# Editing a nanobody against a bacterial 8-oxo-dGTP diphosphatase

Target, bacterial 8-oxo-dGTP diphosphatase: MKHYEVVAAVFTDEQDRIYCARRKNDGELASKWEFPGGKIEAGETSEEALIREIKEELSADIEVLDYITTVNHQYTSFKLTMHAYYTKIKKGNLVLSEHTGEKWLKRKDLMTLDWAPADIPIVEILMKNMG

Starting nanobody, numbered sequentially along the chain: QLQLVETGGGLVKPGGSLRLSCVVSGFTIGDYPMAWVRQAPGKELEWVSTIAQFVDDTYYEDSVRGRFTISTDNAKNTLYLQMSSLKPEDTAVYYCAREKPYNSSSGYPFDPWGQGTQVTVSS

The predicted pose of the binder on its target:
């Protein structure tokens, strides 16, 4: 059974707001929101994958901070494992290239967005850790 | 409201071909693994094929590998199953379904389902 490992970056600002990115619309339906990230490639650590993916998607150099959680999704034909980390911008600003929108939201407001299903468990944990 | 509508079924002779379509409304098919599942008369449901666009992969049950092709048209939010070299054993109602992550508490790995389209392969 094929097993995909992905990483997700959770940026916080000084007001403990969470950076949310809207997926590119590939059709006529509204795109869902997600945390930026992507697949871990062969030979990479989670940290290396995050640094690479954020540079590619958002044009920023980042520092990977504390581990948040690991979410496992079991499907009929494959497994998806997502590792989430807090991150901080070291250099530059977040510049959208693959996403069509962005928001900084307080943790209590995260569920006002229509999240990609794989990201929902991370959102739930962030909301529980308010404070 | 979520809706999946299958079309393209029919009667075909052995060796023939059919293309099934499933028009989806209410969610984006690229965000979920999308599957074809079939049920022959008097038999249990059998998974046929899955496409998982977000990991860029496709999967097939062994008896259909090389004969069936799953694909999508994201602009139309539509799932397809191209069936070739059809056999009498392929006779079934074919359902389009969305896969969800499952664990012991959820019970079913598919939600929602279409109403199905009949495929009959006979001489």
């Amino acid at each position: 059974m094929k097993h995909y490992e992905v990483v997700a970056a959770v940026f916080t600002d000084e007001q403990d707001r969470i950076y949310c990115a809207r997926r590119k619309n590939d059709g006529e339906l509204a795109s869902k929101w997600e945390f930026p990230g992507g697949k871990i490639e062969a030979g990479e650590t989670s940290e290396e994958a995050l640094i690479r993916e954020i540079k590619e998607e958002l044009s920023a150099d980042i520092e990977v901070l504390d581990y948040i959680t690991t979410v496992n999704h079991q499907y009929t034909s494959f497994k998806l494992t997502m590792h989430a980390y807090y991150t901080k911008i070291k250099k530059g600003n977040l510049v959208l290239s693959e996403h069509t929108g962005e928001k900084w939201l307080k943790r209590k407001d995260l569920m006002t967005l229509d999240w990609a299903p794989a990201d929902i468990p991370i959102v739930e944990i962030l909301m529980k850790n308010m404070g | 409201q979520l809706q999946l509508v299958e079309t393209g079924g029919g009667l075909v002779k052995p060796g023939g071909s059919l293309r099934l379509s499933c028009v989806v409304s209410g969610f984006t098919i690229g965000d979920y693994p999308m599957a074809w599942v079939r049920q022959a008369p008097g038999k249990e449901l059998e998974w046929v094929s899955t496409i998982a666009q977000f990991v860029d992969d496709t999967y097939y049950e062994d008896s259909v590998r090389g004969r069936f092709t799953i694909s999508t048209d994201n602009a139309k939010n539509t799932l397809y199953l191209q069936m070739s070299s059809l056999k009498p054993e392929d006779t079934a109602v074919y359902y389009c379904a969305r896969e969800k992550p499952y664990n012991s508490s959820s019970g079913y790995p598919f939600d929602p389902w279409g109403q199905g389209t009949q495929v009959t392969v006979s001489s």

All structures and effects reported here were computed, not measured.

## 1. D31E/D57N/E99L/Y102S

In the D31E/D57N/E99L/Y102S mutant, predicted binding was weaker than in the starting design, which remained the baseline. Originally, binder D31 formed a salt bridge with target R23, while D57, E99 and the Y102 backbone hydrogen-bonded to target Y4, T76 and Q74, respectively. The mutant could not be placed reliably, but leucine cannot reproduce glutamate's side-chain hydrogen bonds, which may have contributed.

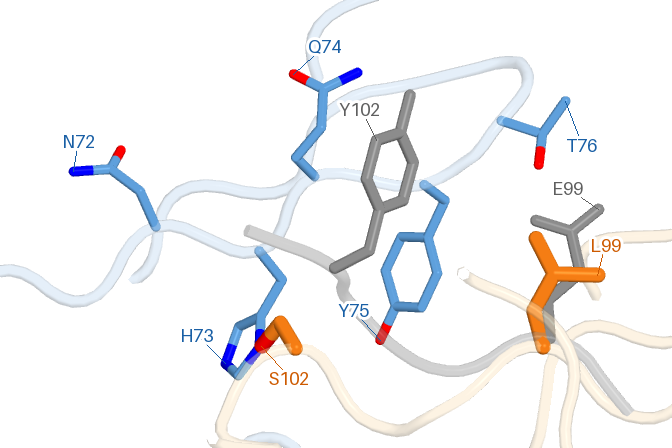
Y102S and E99L overlaid on the baseline pose near target Q74 and T76, with old side chains gray, new ones orange and target residues blue. These views use one predicted model apiece and draw its polar contacts as dashes; some don't hold up in repeat predictions, and the text doesn't count them.

## 2. V55A/D57E/Y102H

Our model estimated that V55A/D57E/Y102H diminished binding. In CDR2 of the baseline, V55 lay against target Y4 and F78, and D57 hydrogen-bonded to that same tyrosine. Alanine offers less nonpolar surface and glutamate extends the carboxylate, so both could have loosened this patch, although the mutant's pose was too uncertain to tell.

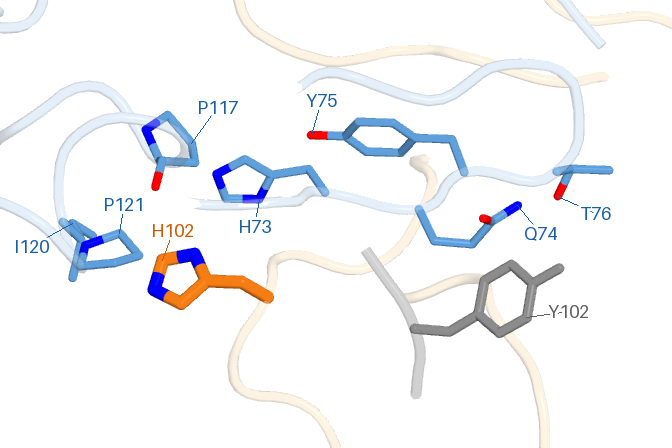
Y102H overlaid on the baseline pose near target H73, Q74 and Y75.

## 3. F27I/Y32W/P33S/P101S

Once F27I/Y32W/P33S/P101S was introduced, the nanobody became a weaker predicted binder. Both prolines had rested on target rings, P33 on Y75 and F78, and P101 on H73 and Y75. No dependable pose emerged, but serine may have sacrificed both this packing and the rigidity of CDR1 and CDR3.

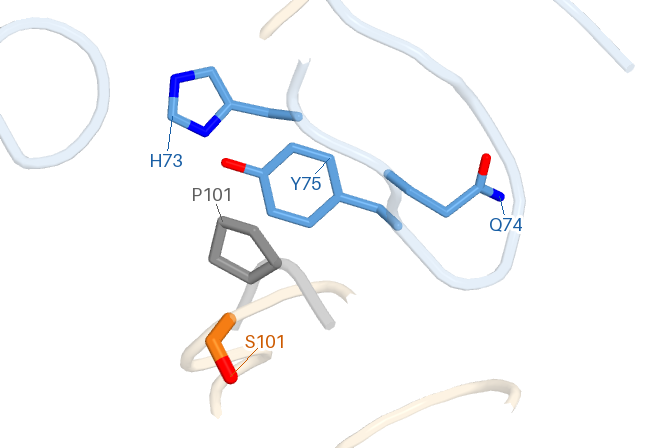
P101S overlaid on the baseline pose beside target H73, Q74 and Y75.

## 4. P33K/T50Y/F54I/Y59T

Predicted affinity for the P33K/T50Y/F54I/Y59T mutant went down. Binder P33, F54 and Y59 had all contacted target F78, while binder T50 grazed target S77. Reshaping so much of the surface around one phenylalanine, and adding a charge there, plausibly spoiled the fit, but the new contacts could not be established.

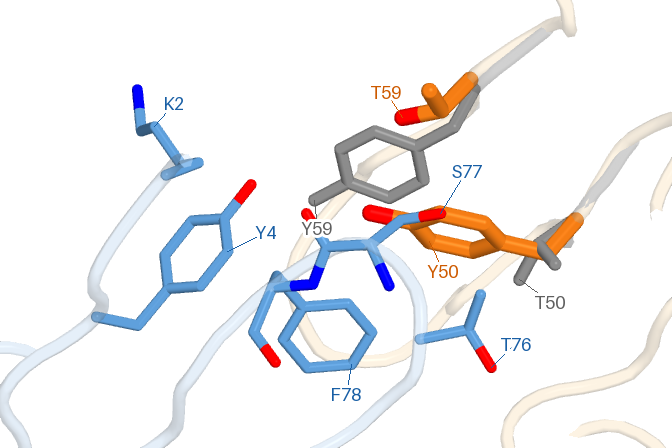
Y59T and T50Y overlaid on the baseline pose near target Y4, S77 and F78.

## 5. V55W/D57Q/F110L

Relative to the baseline, V55W/D57Q/F110L made the modelled interaction weaker. Binder V55 and D57 had both leaned on target Y4, whereas binder F110 only brushed target T76. Tryptophan may have been too bulky for the valine's place, a conjecture in the absence of a reliable pose.

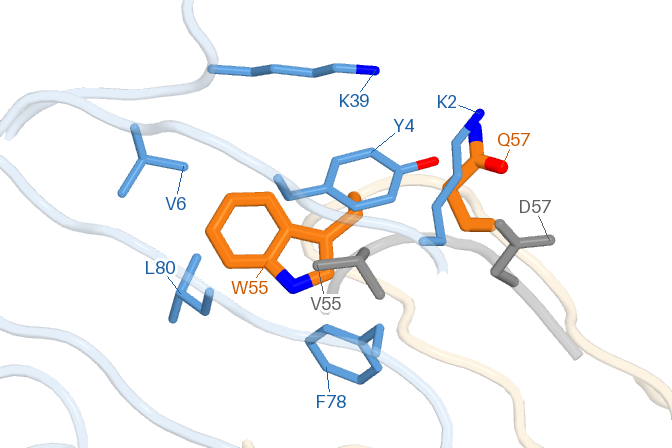
V55W and D57Q with target K2, Y4, K39 and F78.

## 6. D57Y/P101L

In the D57Y/P101L mutant, the computed association was weaker than in the baseline. The edits removed the carboxylate that bonded to target Y4 and the compact ring that met target H73 and Y75. Either larger replacement might have fitted poorly, but the binding geometry remained unresolved.

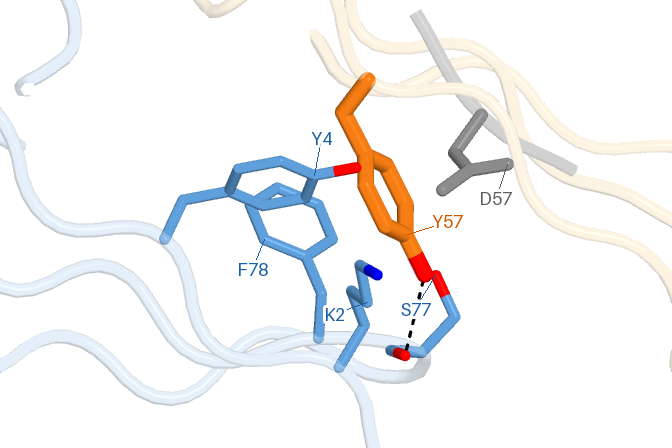
D57Y with target K2, Y4, S77 and F78.

## 7. D31Y/F54I/K100G/G107R

Our model estimated that D31Y/F54I/K100G/G107R reduced binding. Binder D31 had paired with target R23, and binder F54 had lain against target Y75 and F78. The two CDR3 positions had made little or no contact. Without a trustworthy pose, changes in contact could not be separated from changes in loop shape.

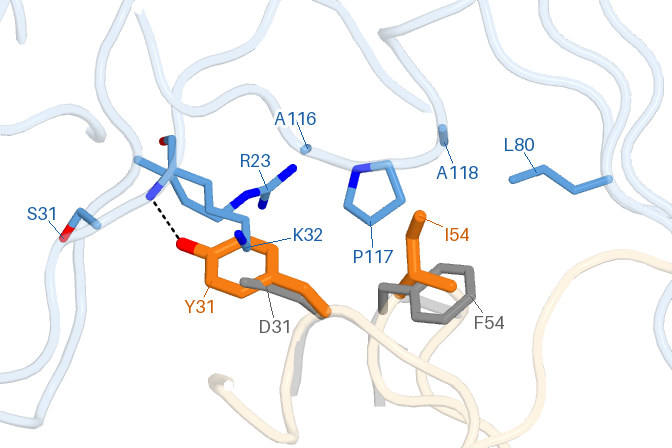
D31Y and F54I with target R23, K32, L80 and P117.

## 8. Y32W/P33T/F54N/Y59V

With Y32W/P33T/F54N/Y59V introduced, the nanobody was predicted to bind more weakly, and the starting design was still the baseline. Binder Y32 had covered target P117, and the other three residues had gathered around target F78. Polar threonine and asparagine probably suited that aromatic surface less well, though the mutant's placement was uncertain.

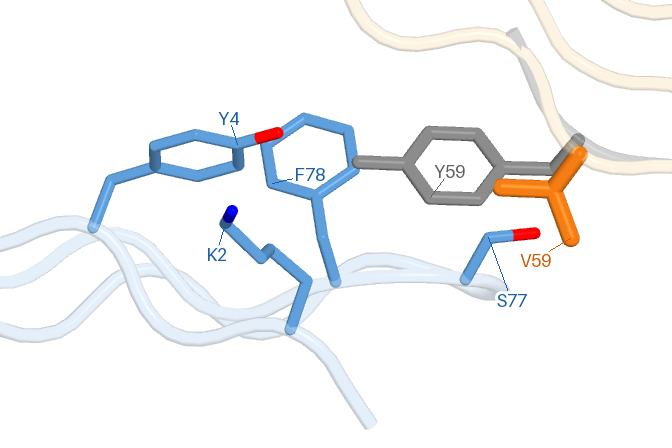
Y59V overlaid on the baseline pose near target Y4, S77 and F78.

## 9. Y59L/N103Y/Y108G

Predicted affinity for Y59L/N103Y/Y108G rose sharply, and this mutant became the baseline. In CDR2, L59 gave up the tyrosine's hydrogen bond to target Y4, kept its packing against target S77 and F78, and reached target K2. Binder T50 and E99 gained hydrogen bonds to target S77, although some contacts elsewhere were lost.

The smaller leucine may have let its neighbours settle around that serine. Binder positions 103 and 108 had no persistent contact before or after, but could have acted through the shape of CDR3.

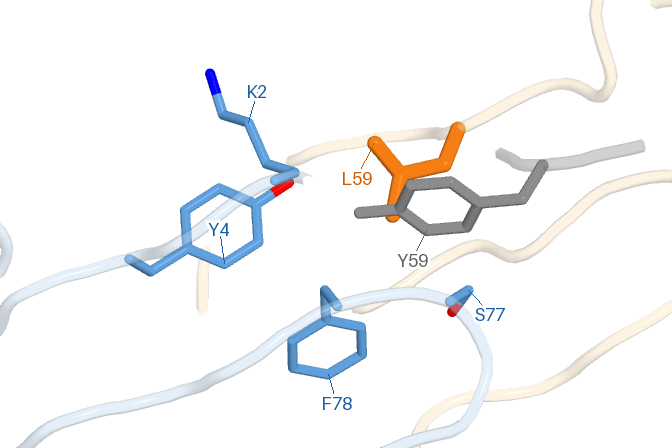
Y59L with target K2, Y4, S77 and F78.

## 10. D31Y/F54I/L59Y/Y103N

Relative to the new baseline, D31Y/F54I/L59Y/Y103N made the predicted interaction far weaker. Binder Y31 traded the salt bridge to target R23 for broader packing, while I54 hardly reached the target. Restored Y59 recovered its bond to target Y4, but the bond from binder T50 to target S77 disappeared, suggesting that the arrangement around the serine was the more valuable one.

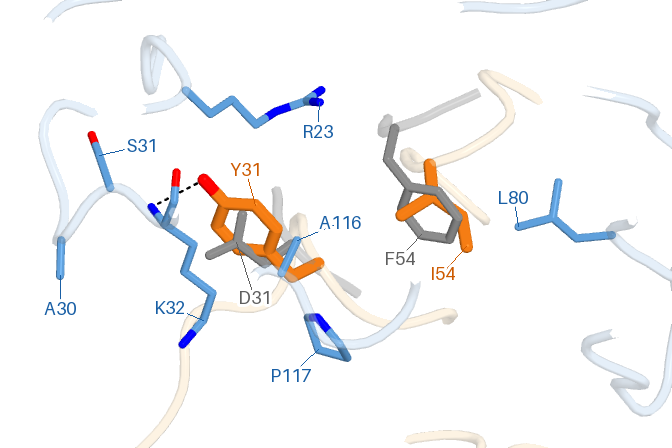
D31Y and F54I with target R23, K32, L80 and A116.

## 11. T28S/G30S/D31Y/L59Y

In the T28S/G30S/D31Y/L59Y mutant, modelled binding was much weaker than in the baseline. Binder T28 had touched target N25, D31 had paired with target R23, and L59 had met target K2, S77 and F78. No credible pose explained the loss, though D31Y and L59Y were shared with the preceding mutant.

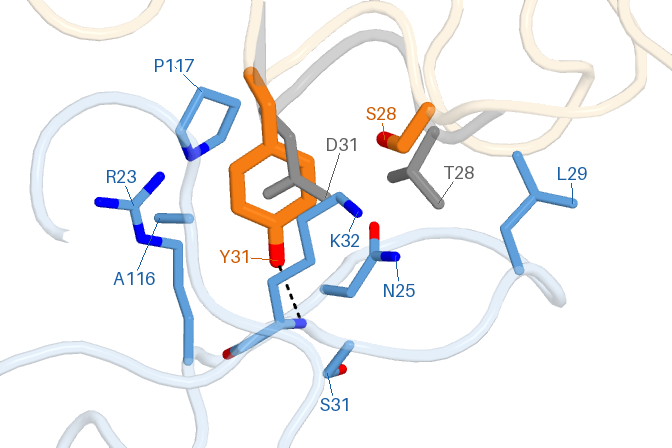
D31Y and T28S with target R23, N25, L29 and K32.

## 12. G30R/D31Y/Y102S/S106E

Our model estimated that G30R/D31Y/Y102S/S106E boosted binding, and all four edits entered the baseline. In CDR1, where glycine had made almost no contact, R30 formed a salt bridge with target D26, despite lying near the positive target R23. Binder Y31 lost the aspartate's salt bridge but spread over target S31, K32, A116 and P117.

The loop thus exchanged one ion pair for another while adding packing, which may explain the gain. Binder S102 preserved the backbone hydrogen bond to target Q74, and E106 made no lasting contact.

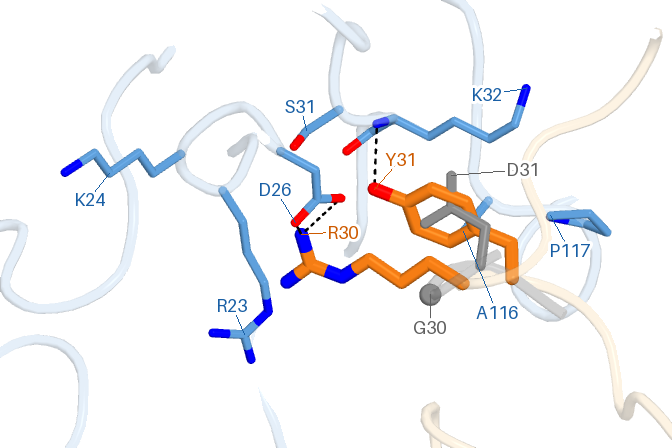
D31Y and G30R with target R23, D26, K32 and P117.

## 13. Y31N/F110Y

Once Y31N/F110Y was introduced, the nanobody was expected to be a far weaker binder. Its N31 only skimmed the target, losing the tyrosine's packing and its hydrogen bond to the backbone of target K32. Binder R30 also stopped packing against target D26. Since either ring at binder position 110 contacted target T76, the CDR1 edit was the likelier cause.

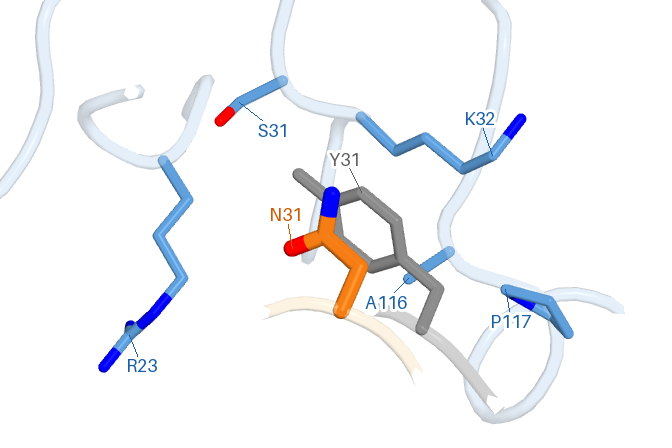
Y31N with target S31, K32, A116 and P117.

## 14. Y32R/A52D

Predicted affinity for the Y32R/A52D mutant fell steeply. Binder R32 still contacted target P117 and binder D52 still contacted target F78, but each now set a charge against a nonpolar partner, probably at a cost in desolvation. Binder F54 also shifted from target F78 toward V6 and M82, and binder Y31 lost target A116.

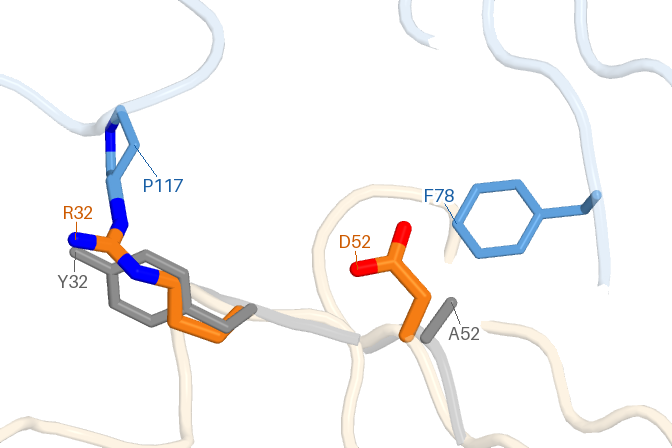
Y32R and A52D with target F78 and P117.

## 15. P33Y/V55L/L59Y/S102N

Compared with the baseline, P33Y/V55L/L59Y/S102N made the computed interaction much weaker. Binder P33 and L59 had both met target F78, and binder V55 had met target Y4. Every replacement was larger, so crowding was plausible, but no reliable pose was available to confirm it.

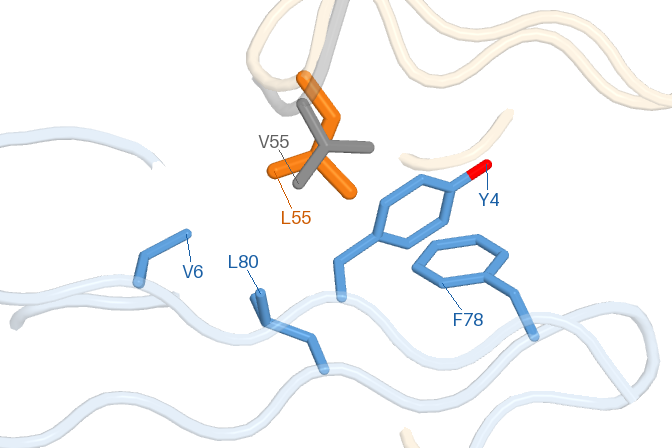
V55L overlaid on the baseline pose near target Y4, V6, F78 and L80.

## 16. F54I/L59Y/S102I

In the F54I/L59Y/S102I mutant, predicted binding was far weaker than in the baseline. Binder F54 had contacted target Y75, F78 and L80, whereas I54 merely grazed the last. Binder I102 kept the backbone bond to target Q74. As in mutant 10, Y59 regained its bond to target Y4 while binder W47 and T50 lost their contacts with target S77, again suggesting that the tyrosine disturbed this region.

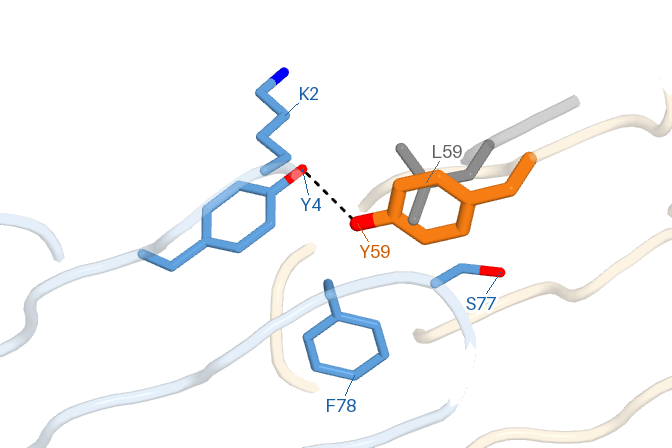
L59Y with target K2, Y4, S77 and F78.

## 17. Y31D/Y103F

Our model estimated that Y31D/Y103F weakened binding. Binder D31 restored the salt bridge to target R23 but relinquished target S31, A116 and P117, suggesting that aromatic packing was worth more in this setting. Binder position 103 made only glancing contact with either ring, though a cost from losing its hydroxyl could not be excluded.

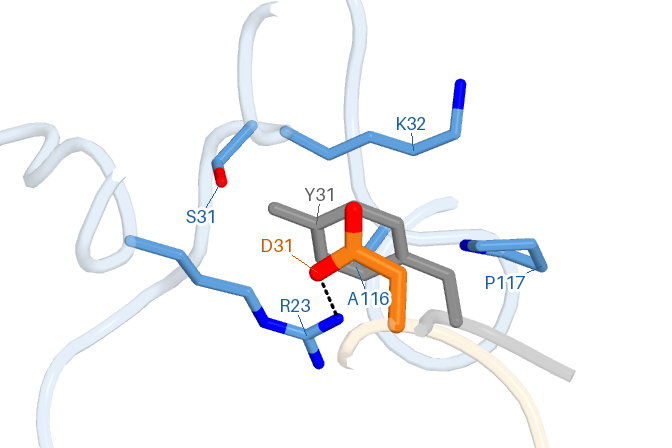
Y31D with target R23, K32, A116 and P117.

## 18. F54I/G107P

Once F54I/G107P was introduced, the nanobody became a tighter predicted binder, and both edits were kept. Of the phenylalanine's partners, I54 retained only target L80, and P107 just brushed target Q74 to T76. Elsewhere in CDR3, E99, P101 and Y103 gained packing against target T76, H73 and V71, respectively, although E99 lost target Y75 and binder L59 lost target S77.

Proline may have steadied CDR3 in a favorable shape. F54I had previously appeared only in mutants predicted to be weaker, but neither edit was tested alone.

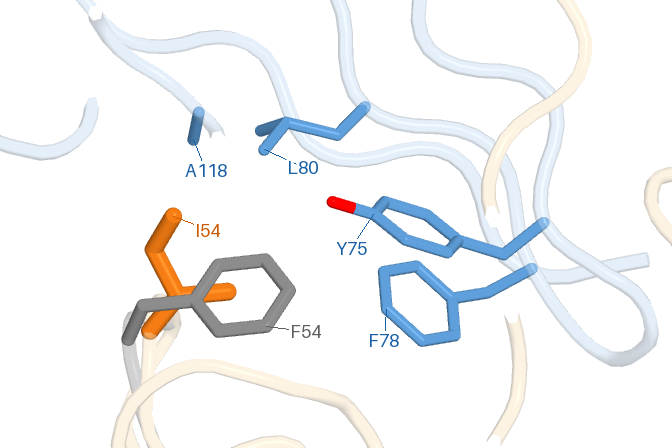
F54I with target Y75, F78, L80 and A118.

## The final design and what the predictions favored

Mutant 18 was the best design, carrying G30R/D31Y/F54I/Y59L/Y102S/N103Y/S106E/G107P/Y108G. Its interface was modelled with confidence, and its predicted binding was far stronger than that of the starting nanobody.

Final sequence: QLQLVETGGGLVKPGGSLRLSCVVSGFTIRYYPMAWVRQAPGKELEWVSTIAQIVDDTLYEDSVRGRFTISTDNAKNTLYLQMSSLKPEDTAVYYCAREKPSYSSEPGPFDPWGQGTQVTVSS

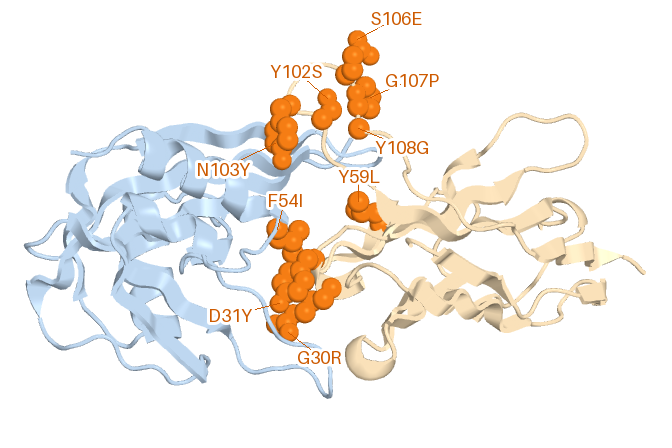
The final complex, with the target pale blue, the binder pale orange and side chains that differ from the start as orange spheres.

Because edits always came in groups, preferences at single positions remained inferences. Around target Y4, Y75, F78 and L80, the predictions favored compact nonpolar binder residues: P33, A52, V55, L59 and P101, with isoleucine accepted at 54. Polar contacts bordered this patch, with binder D57 engaging target K2 and Y4, and binder T50 and E99 bonding to target S77.

In CDR1, they favored a positive residue at 30 for target D26, together with tyrosines at 31 and 32 over target P117. In CDR3, position 102 bonded to target Q74 through its backbone, so serine sufficed. Binder Y103 lay along target V71 to H73, and P107 preceded a glycine whose backbone bonded to target Q74 and T76.

The predictions disfavored mutants that returned tyrosine to binder position 59, put charges at 32 and 52, shortened Y31 to a small polar residue, or replaced P33, V55, D57 or P101.